Researcher: The target is YcgZ from Mixta, a putative two-component-system connector protein, and our sequence may be just one domain of it. The binder, an antibody Fv, starts on a helical surface that includes K50, L57, D61, E69, H73 and L80.

Target: MMQQQRWTPEAGCKPVQPYAMADSTIPTRQETLGQVVEDILRAGQSVNRKAICSRLLVKLDGAAGTEMETHYHGLLALVLGRE

Starting binder: VH: QVQLVQSGAEVKKPGSSVKVSCKASGGTSTIRRFGWVRQAPGQGLEWVGSVSFTSGNPNYARKFQGRVTITADKSSNIAYMELTSLRFEDTAVYYCARIFLGVSDDGSSVSLYPFDVWGQGTTVTVSS VL: QSALTQPPSASGSPGQSVTISCTGTYNGIGFVQGVSWYQQHAGKVPKLMIFEDSQRPSGVPDRFSGSKSGNTASLTVSGLQAEDEADYYCSSYVLSTSETVFGGGTKLTVL

Predicted starting complex, target first:
Amino acid sequence: MMQQQRWTPEAGCKPVQPYAMADSTIPTRQETLGQVVEDILRAGQSVNRKAICSRLLVKLDGAAGTEMETHYHGLLALVLGRE
Amino acid sequence: QVQLVQSGAEVKKPGSSVKVSCKASGGTSTIRRFGWVRQAPGQGLEWVGSVSFTSGNPNYARKFQGRVTITADKSSNIAYMELTSLRFEDTAVYYCARIFLGVSDDGSSVSLYPFDVWGQGTTVTVSS
Amino acid sequence: QSALTQPPSASGSPGQSVTISCTGTYNGIGFVQGVSWYQQHAGKVPKLMIFEDSQRPSGVPDRFSGSKSGNTASLTVSGLQAEDEADYYCSSYVLSTSETVFGGGTKLTVL
């Protein structure tokens, strides 16, 4: 009675980003949000607006005065519905 | 009940430096960011800079760039501000303040920049 | 010259309402995180009264309210009391320069 839940092992899935990133390249919104959601799930936490905003605030705190600051501000605006 | 306690008043000569400390005590909340705000006699509030306790990265008002160094010591919960090449115009009360970083429980509001807890201020007098 | 402009003074009689304005000299004041307001009595440290345009910290009376429309934020003090006599400062983050700025302050006199 092993496999009434037939699961493909999702642990074998890897992010596919072989060409997307140079050192100075700003990530896409999808890439950043994907990483944030993954971090929340790996921490055993529920994915919700509060959890996403909390992670973005920490990233933004570390990004003051950098090119990433505008990127994280834009994501906060998106998640808060203020665009 | 977080309290911020600053080092004592300083009298300095022009061209010298001053280093002001700010220690967080009380409460159990982790301090993530501090800011420094000064007020010259009879004048308004002026932001000097901020520091993240998480990253150690400071951020300075352009006016002070090159003369100010703001640091944070996570292990002691002390932030420092050092201002060099002092002038008479640097005479002011220097406040440290906690920056509250948070998200409302329903995720509808964020807090990133407001100063919610203030130190008592440190008077720095630059005179010859 | 400040990126946030406030009138230098305001006044009202007890029981009245007074509104203090804060206008950016650039577009987008308080983007995302909003505008904050601070009260400072003579000889005292500043106190946060409003953040994120209209939120009150615990312990701030509800007769203090904040709003923002376009590039102007407003602090309204209703039911004016003698202890409301103080200096009031708005503050915002300027994303383009990565700086926190304060307005020049408004001295509120209770007549």

Modeller: All structures and outcomes here are computed, not measured, so real binding may differ. H: and L: mark heavy and light chain residues, numbered sequentially along each chain. Unprefixed residues belong to the target.

Researcher: What does H:S109E do? This CDR-H3 serine only grazes L80 and R82.

Modeller: It ranks lower than the starting design. The glutamate lies against W7 without forming a salt bridge to R82, so its charge may go uncompensated.

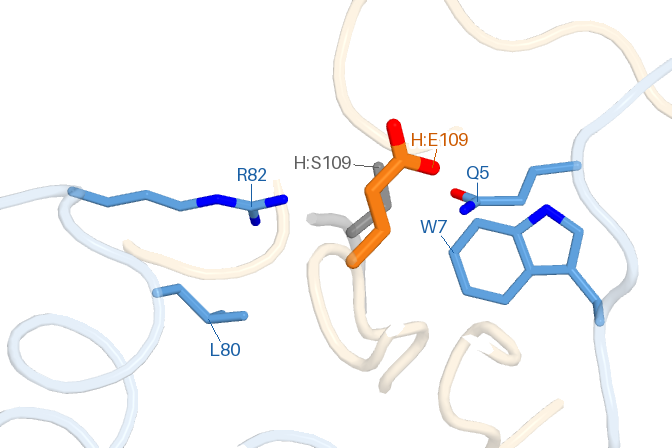
H:S109E near Q5, W7, L80 and R82, with the old side chain gray, the new one orange and target residues blue. These views use one predicted model apiece and draw its polar contacts as dashes; only those that persist from model to model count as bonds in the text.

Researcher: What about H:T30I in CDR-H1 with H:P58I in CDR-H2? Neither original residue touches the target consistently.

Modeller: The pair is predicted to be helpful and becomes the current lead. H:I30 packs against A11, while H:I58 makes no lasting contact. H:I31 gains V58 and D61, and H:S55 hydrogen bonds to the D61 backbone, though some packing on L57 and D61 is lost elsewhere. Extra nonpolar contact may help, but neither mutation can be credited alone.

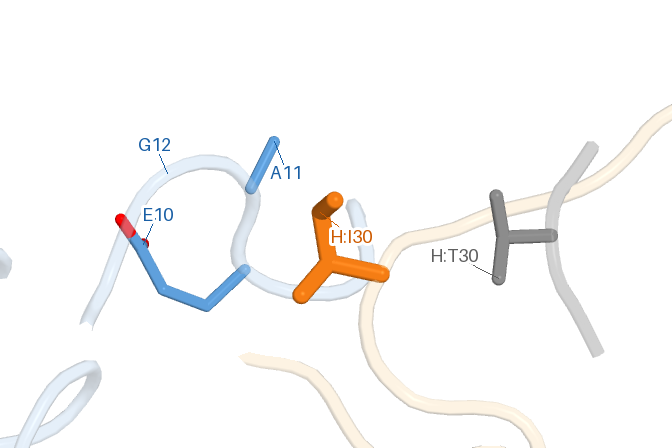
H:T30I beside E10, A11 and G12.

Researcher: In CDR-L3, H:R33's counterpart as a polar contact is L:Y93, which packs against E69 and hydrogen bonds to it. How does L:Y93V fare?

Modeller: It ranks far lower, with no reliable pose. Valine lacks both the reach and the hydroxyl, which suggests that the contact with E69 is an anchor.

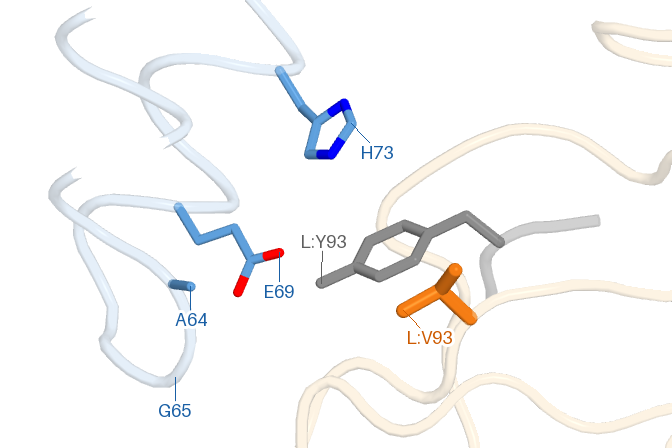
L:Y93V with A64, G65, E69 and H73.

Researcher: And H:S52R, replacing a CDR-H2 serine that hydrogen bonds to D61?

Modeller: This is predicted to be very harmful, and the binder can't be placed confidently. Arginine complements aspartate in charge, but probably doesn't fit the serine's space.

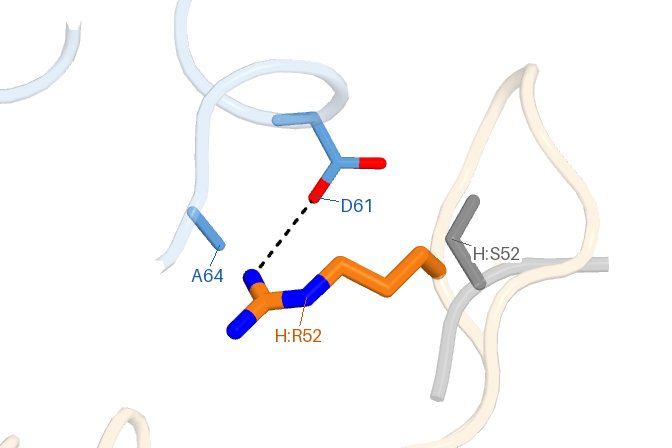
H:S52R with D61 and A64.

Researcher: L:Q33N shortens a CDR-L1 side chain that only brushes H73 in the current lead. What happens?

Modeller: The candidate ranks higher and becomes the current lead. Asparagine also just brushes H73, the pose moves, and L:V32 loses its backbone hydrogen bond to R82. These contacts don't explain the gain.

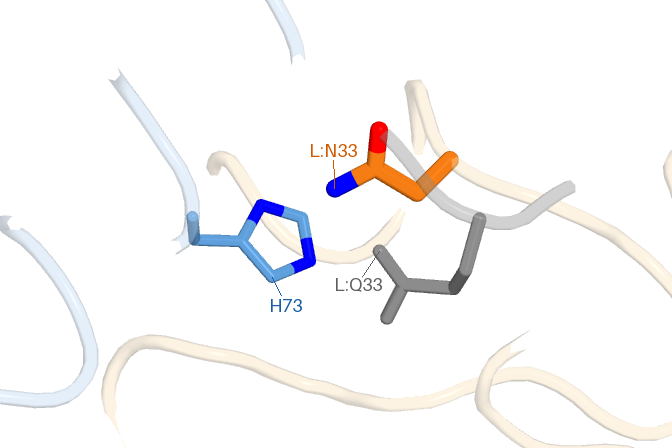
L:Q33N beside H73.

Researcher: H:V110 in CDR-H3 rests against C53 and L80. What about H:V110Y?

Modeller: That is predicted to be harmful. Tyrosine contacts L57, L76 and L80 but leaves C53, and the binder repositions. The ring may be too large to sit where valine does.

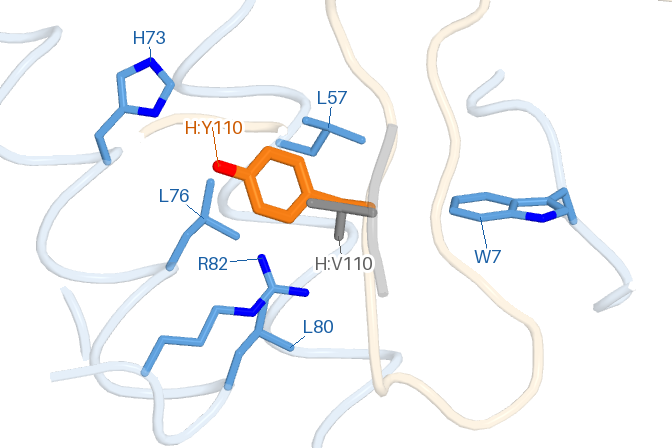
H:V110Y among W7, L57, H73, L76, L80 and R82.

Researcher: What about H:N59S, where the CDR-H2 asparagine skims A64 and G65?

Modeller: It looks harmless in the prediction, and the current lead stays. Serine skims A64, so this position seems peripheral. Elsewhere, new packing on W7, E10 and C13 brings no net gain.

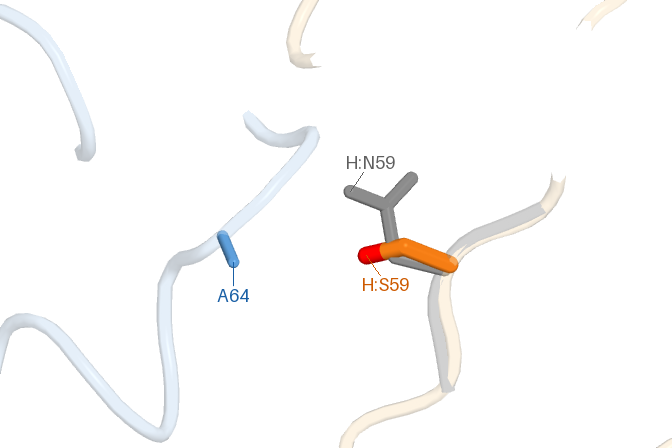
H:N59S near A64.

Researcher: Suppose H:I31L is combined with H:L101Y. The isoleucine packs against L57, V58 and D61, while the CDR-H3 leucine has only marginal contact with L57 and D61.

Modeller: The ranking is about level, so neither is kept. H:L31 retains those partners. H:Y101 packs against L57, hydrogen bonds to D61 and pairs backbones with E10. However, H:V103 loses S54 and L57, so gains and losses may cancel.

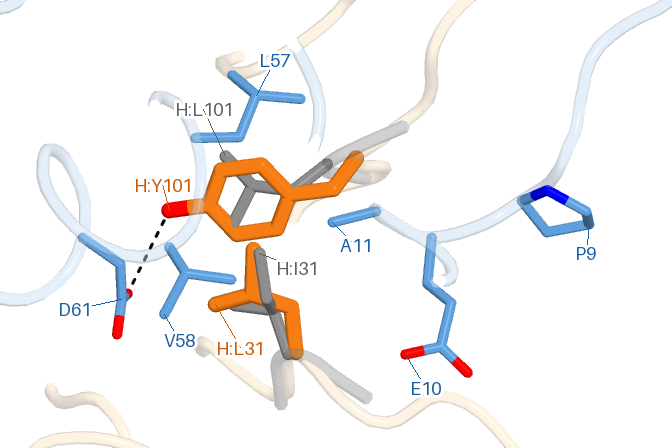
H:I31L and H:L101Y with P9, E10, A11, L57, V58 and D61.

Researcher: H:Y113 in CDR-H3 now hardly meets H73. How does H:Y113T do?

Modeller: It ranks lower. Threonine makes no stable target contact, and neighbouring H:L112 loses L60, although packing on L57 and L76 appears elsewhere. A large ring here may support the loop.

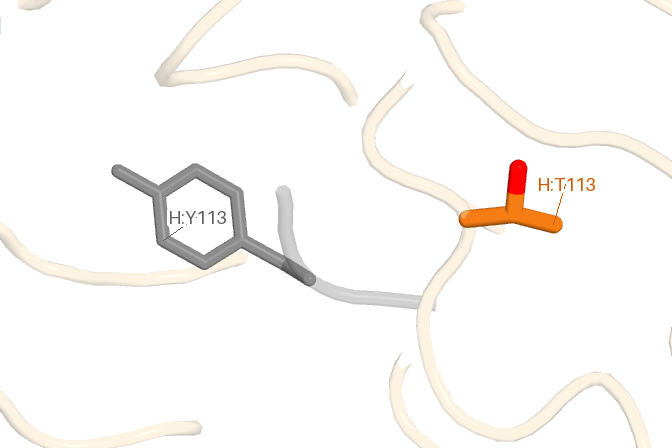
Close-up of H:Y113T.

Researcher: H:N57 in CDR-H2 packs against G62 and A64 and hydrogen bonds to both backbones. What does H:N57W do?

Modeller: The predicted harm is large. Tryptophan keeps only the A64 packing, the pose shifts, and H:R33 loses its bond to the D61 backbone. The bulky ring apparently can't reproduce the amide's close polar fit.

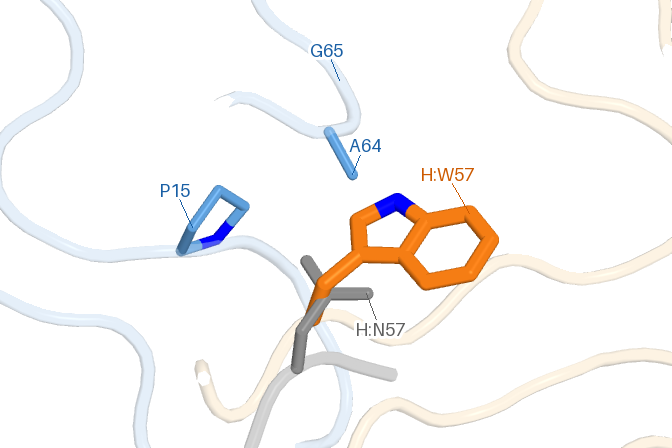
H:N57W with P15, A64 and G65.

Researcher: And H:G102I, at a CDR-H3 glycine just within reach of L57?

Modeller: It is predicted to be harmless, but isn't carried forward. Isoleucine likewise only grazes L57, suggesting that its bulk adds little to the interface. H:V110 gains L57 while H:V103 loses S54.

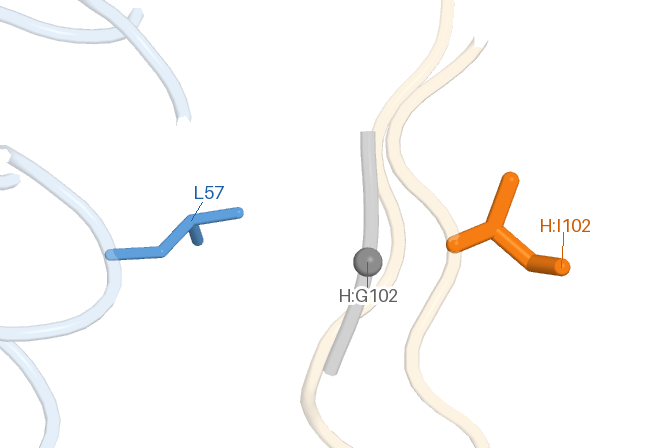
H:G102I near L57.

Researcher: What about H:N57H with H:G107S? The asparagine holds G62 and A64, and the CDR-H3 glycine lightly touches R49, K50 and L80.

Modeller: Together they rank lower. Histidine packs against both partners but hydrogen bonds only to A64. Serine packs against R49 and K50 and bonds to the K50 backbone. The pose moves and H:I31 loses L57, V58 and D61, which may outweigh the gains. The two mutations' effects can't be separated.

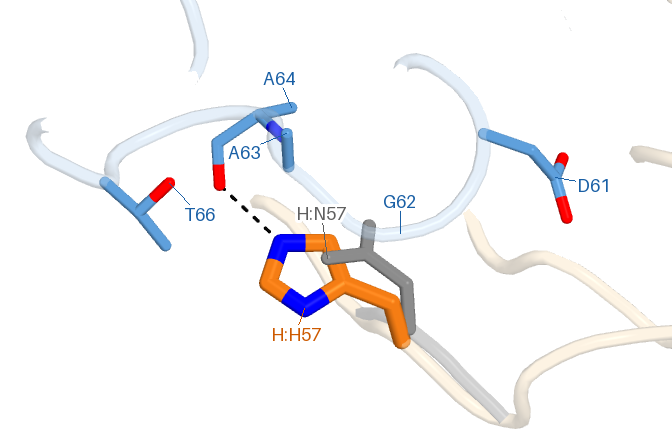
H:N57H with D61, G62, A63, A64 and T66.

Researcher: How about H:N57S, putting a smaller polar residue at those G62 and A64 backbone contacts?

Modeller: The prediction is that it's harmful. Serine scarcely reaches D61 and A64, and H:R33 loses its bond to the D61 backbone. Of the residues tried here, only asparagine bonds to both G62 and A64, which probably explains the preference.

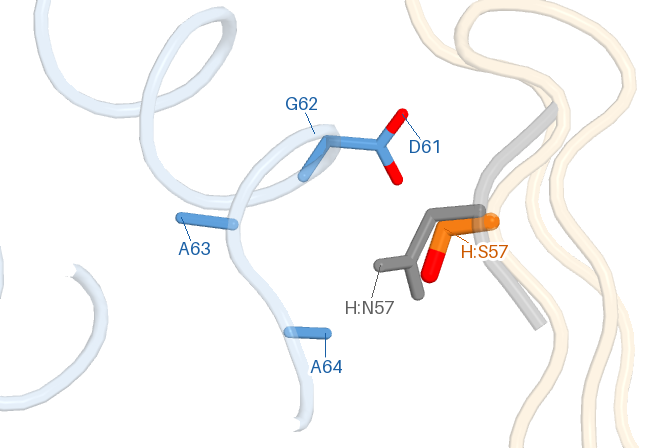
H:N57S with D61, G62, A63 and A64.

Researcher: H:S52Y puts a ring carrying a hydroxyl in place of the serine bonded to D61. What is the result?

Modeller: The candidate ranks much lower. Tyrosine finds no steady partner, the binder shifts, and H:I31 loses its packing, though H:T54 picks up a bond to D61. As with arginine, size is the likely problem.

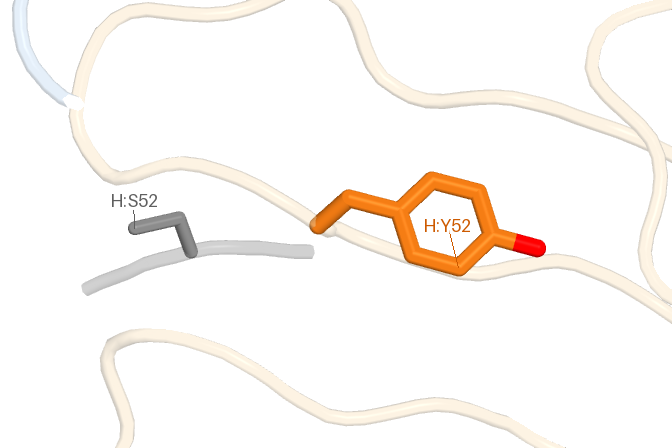
Close-up of H:S52Y.

Researcher: What about H:N59G with L:S98G? The asparagine skims A64 and G65, and the CDR-L3 serine hydrogen bonds to E69.

Modeller: This pair is predicted to be strongly harmful. Neither glycine holds a contact, the pose changes, and H:N57 loses its bond to G62. Losing the E69 bond or loosening the loops could be responsible, but neither mutation is tested alone.

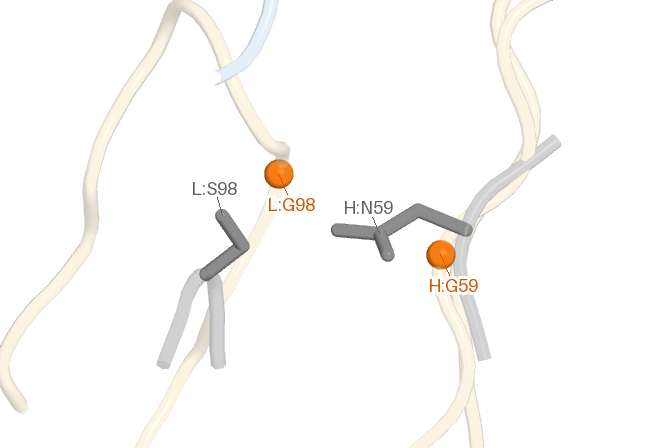
Close-up of H:N59G and L:S98G.

Researcher: H:L112 in CDR-H3 sits against L60. How does H:L112F compare?

Modeller: It ranks about the same, leaving the current lead in place. Phenylalanine covers L57, L60 and D61, so there seems to be room, but touching more residues isn't automatically better.

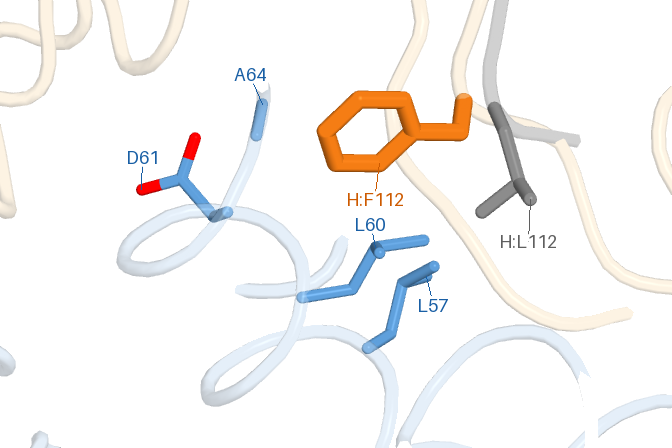
H:L112F with L57, L60, D61 and A64.

Researcher: And H:Y113W, enlarging the ring that hardly meets H73?

Modeller: It is predicted to be helpful and becomes the current lead. Tryptophan packs against L60, which H:L112 gives up. Elsewhere, H:I30 gains E10, H:F100 gains W7 and H:S104 gains Q5, while L:L95 loses T70. Considering the threonine result too, a large aromatic probably fills this space best.

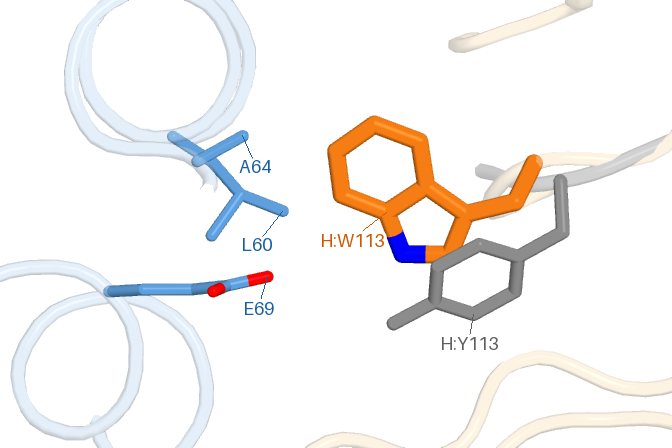
H:Y113W with L60, A64 and E69.

Researcher: H:V103 in CDR-H3 nestles against K50, C53, S54 and L57. What does H:V103E do?

Modeller: It ranks far lower and yields no trustworthy pose. Although K50 offers a positive charge, burying a carboxylate against C53 and L57 is probably too costly.

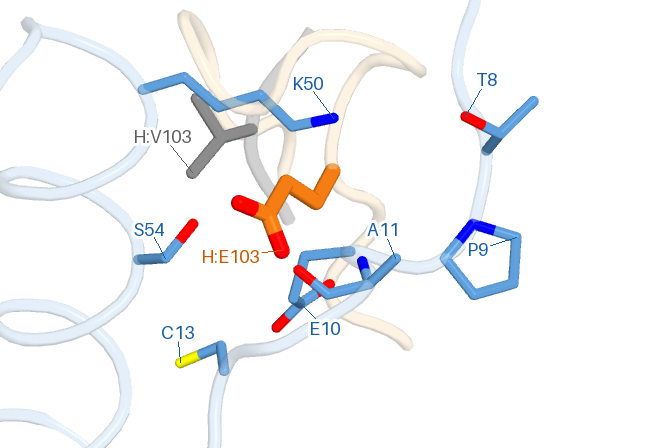
H:V103E with T8, P9, E10, A11, C13, K50 and S54.

Researcher: Which design is best overall?

Modeller: The one carrying H:T30I, H:P58I, L:Q33N and H:Y113W. It ranks far higher than the start, and its interface is predicted with confidence.

Its sequence: VH: QVQLVQSGAEVKKPGSSVKVSCKASGGTSIIRRFGWVRQAPGQGLEWVGSVSFTSGNINYARKFQGRVTITADKSSNIAYMELTSLRFEDTAVYYCARIFLGVSDDGSSVSLWPFDVWGQGTTVTVSS VL: QSALTQPPSASGSPGQSVTISCTGTYNGIGFVNGVSWYQQHAGKVPKLMIFEDSQRPSGVPDRFSGSKSGNTASLTVSGLQAEDEADYYCSSYVLSTSETVFGGGTKLTVL

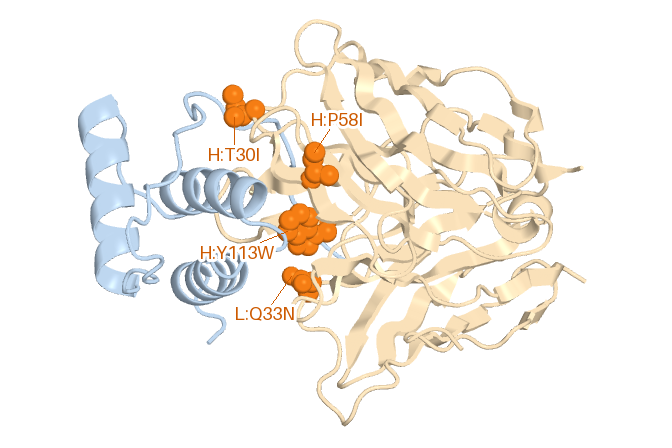
The whole final complex, with the target pale blue, the binder pale orange and side chains that differ from the start as orange spheres.

Researcher: So what does this target want from a binder?

Modeller: The predictions favor closely fitted polar groups around a nonpolar patch. D61 takes a salt bridge from H:R33 and hydrogen bonds from the small H:S52 and H:S55. The G62 and A64 backbones suit the amide of H:N57. E69 takes hydrogen bonds from L:Y93 and L:S98, and in the final model H73 takes one from L:N33.

On the patch formed by C53, L57, V58, L60 and L80, they favor compact hydrophobic residues at H:V103 and H:V110, an aliphatic one at H:I31 and a large aromatic at H:W113. The final model also engages the target's N-terminal loop, with H:I30 on E10, C13 and P15, and CDR-H3 around Q5 and W7, though those contacts aren't tested in isolation.

They argue against bulk at H:S52 or H:V110, glutamate at H:V103 or H:S109, replacing H:N57, shrinking the aromatic at H:W113, and removing the hydroxyls that meet E69.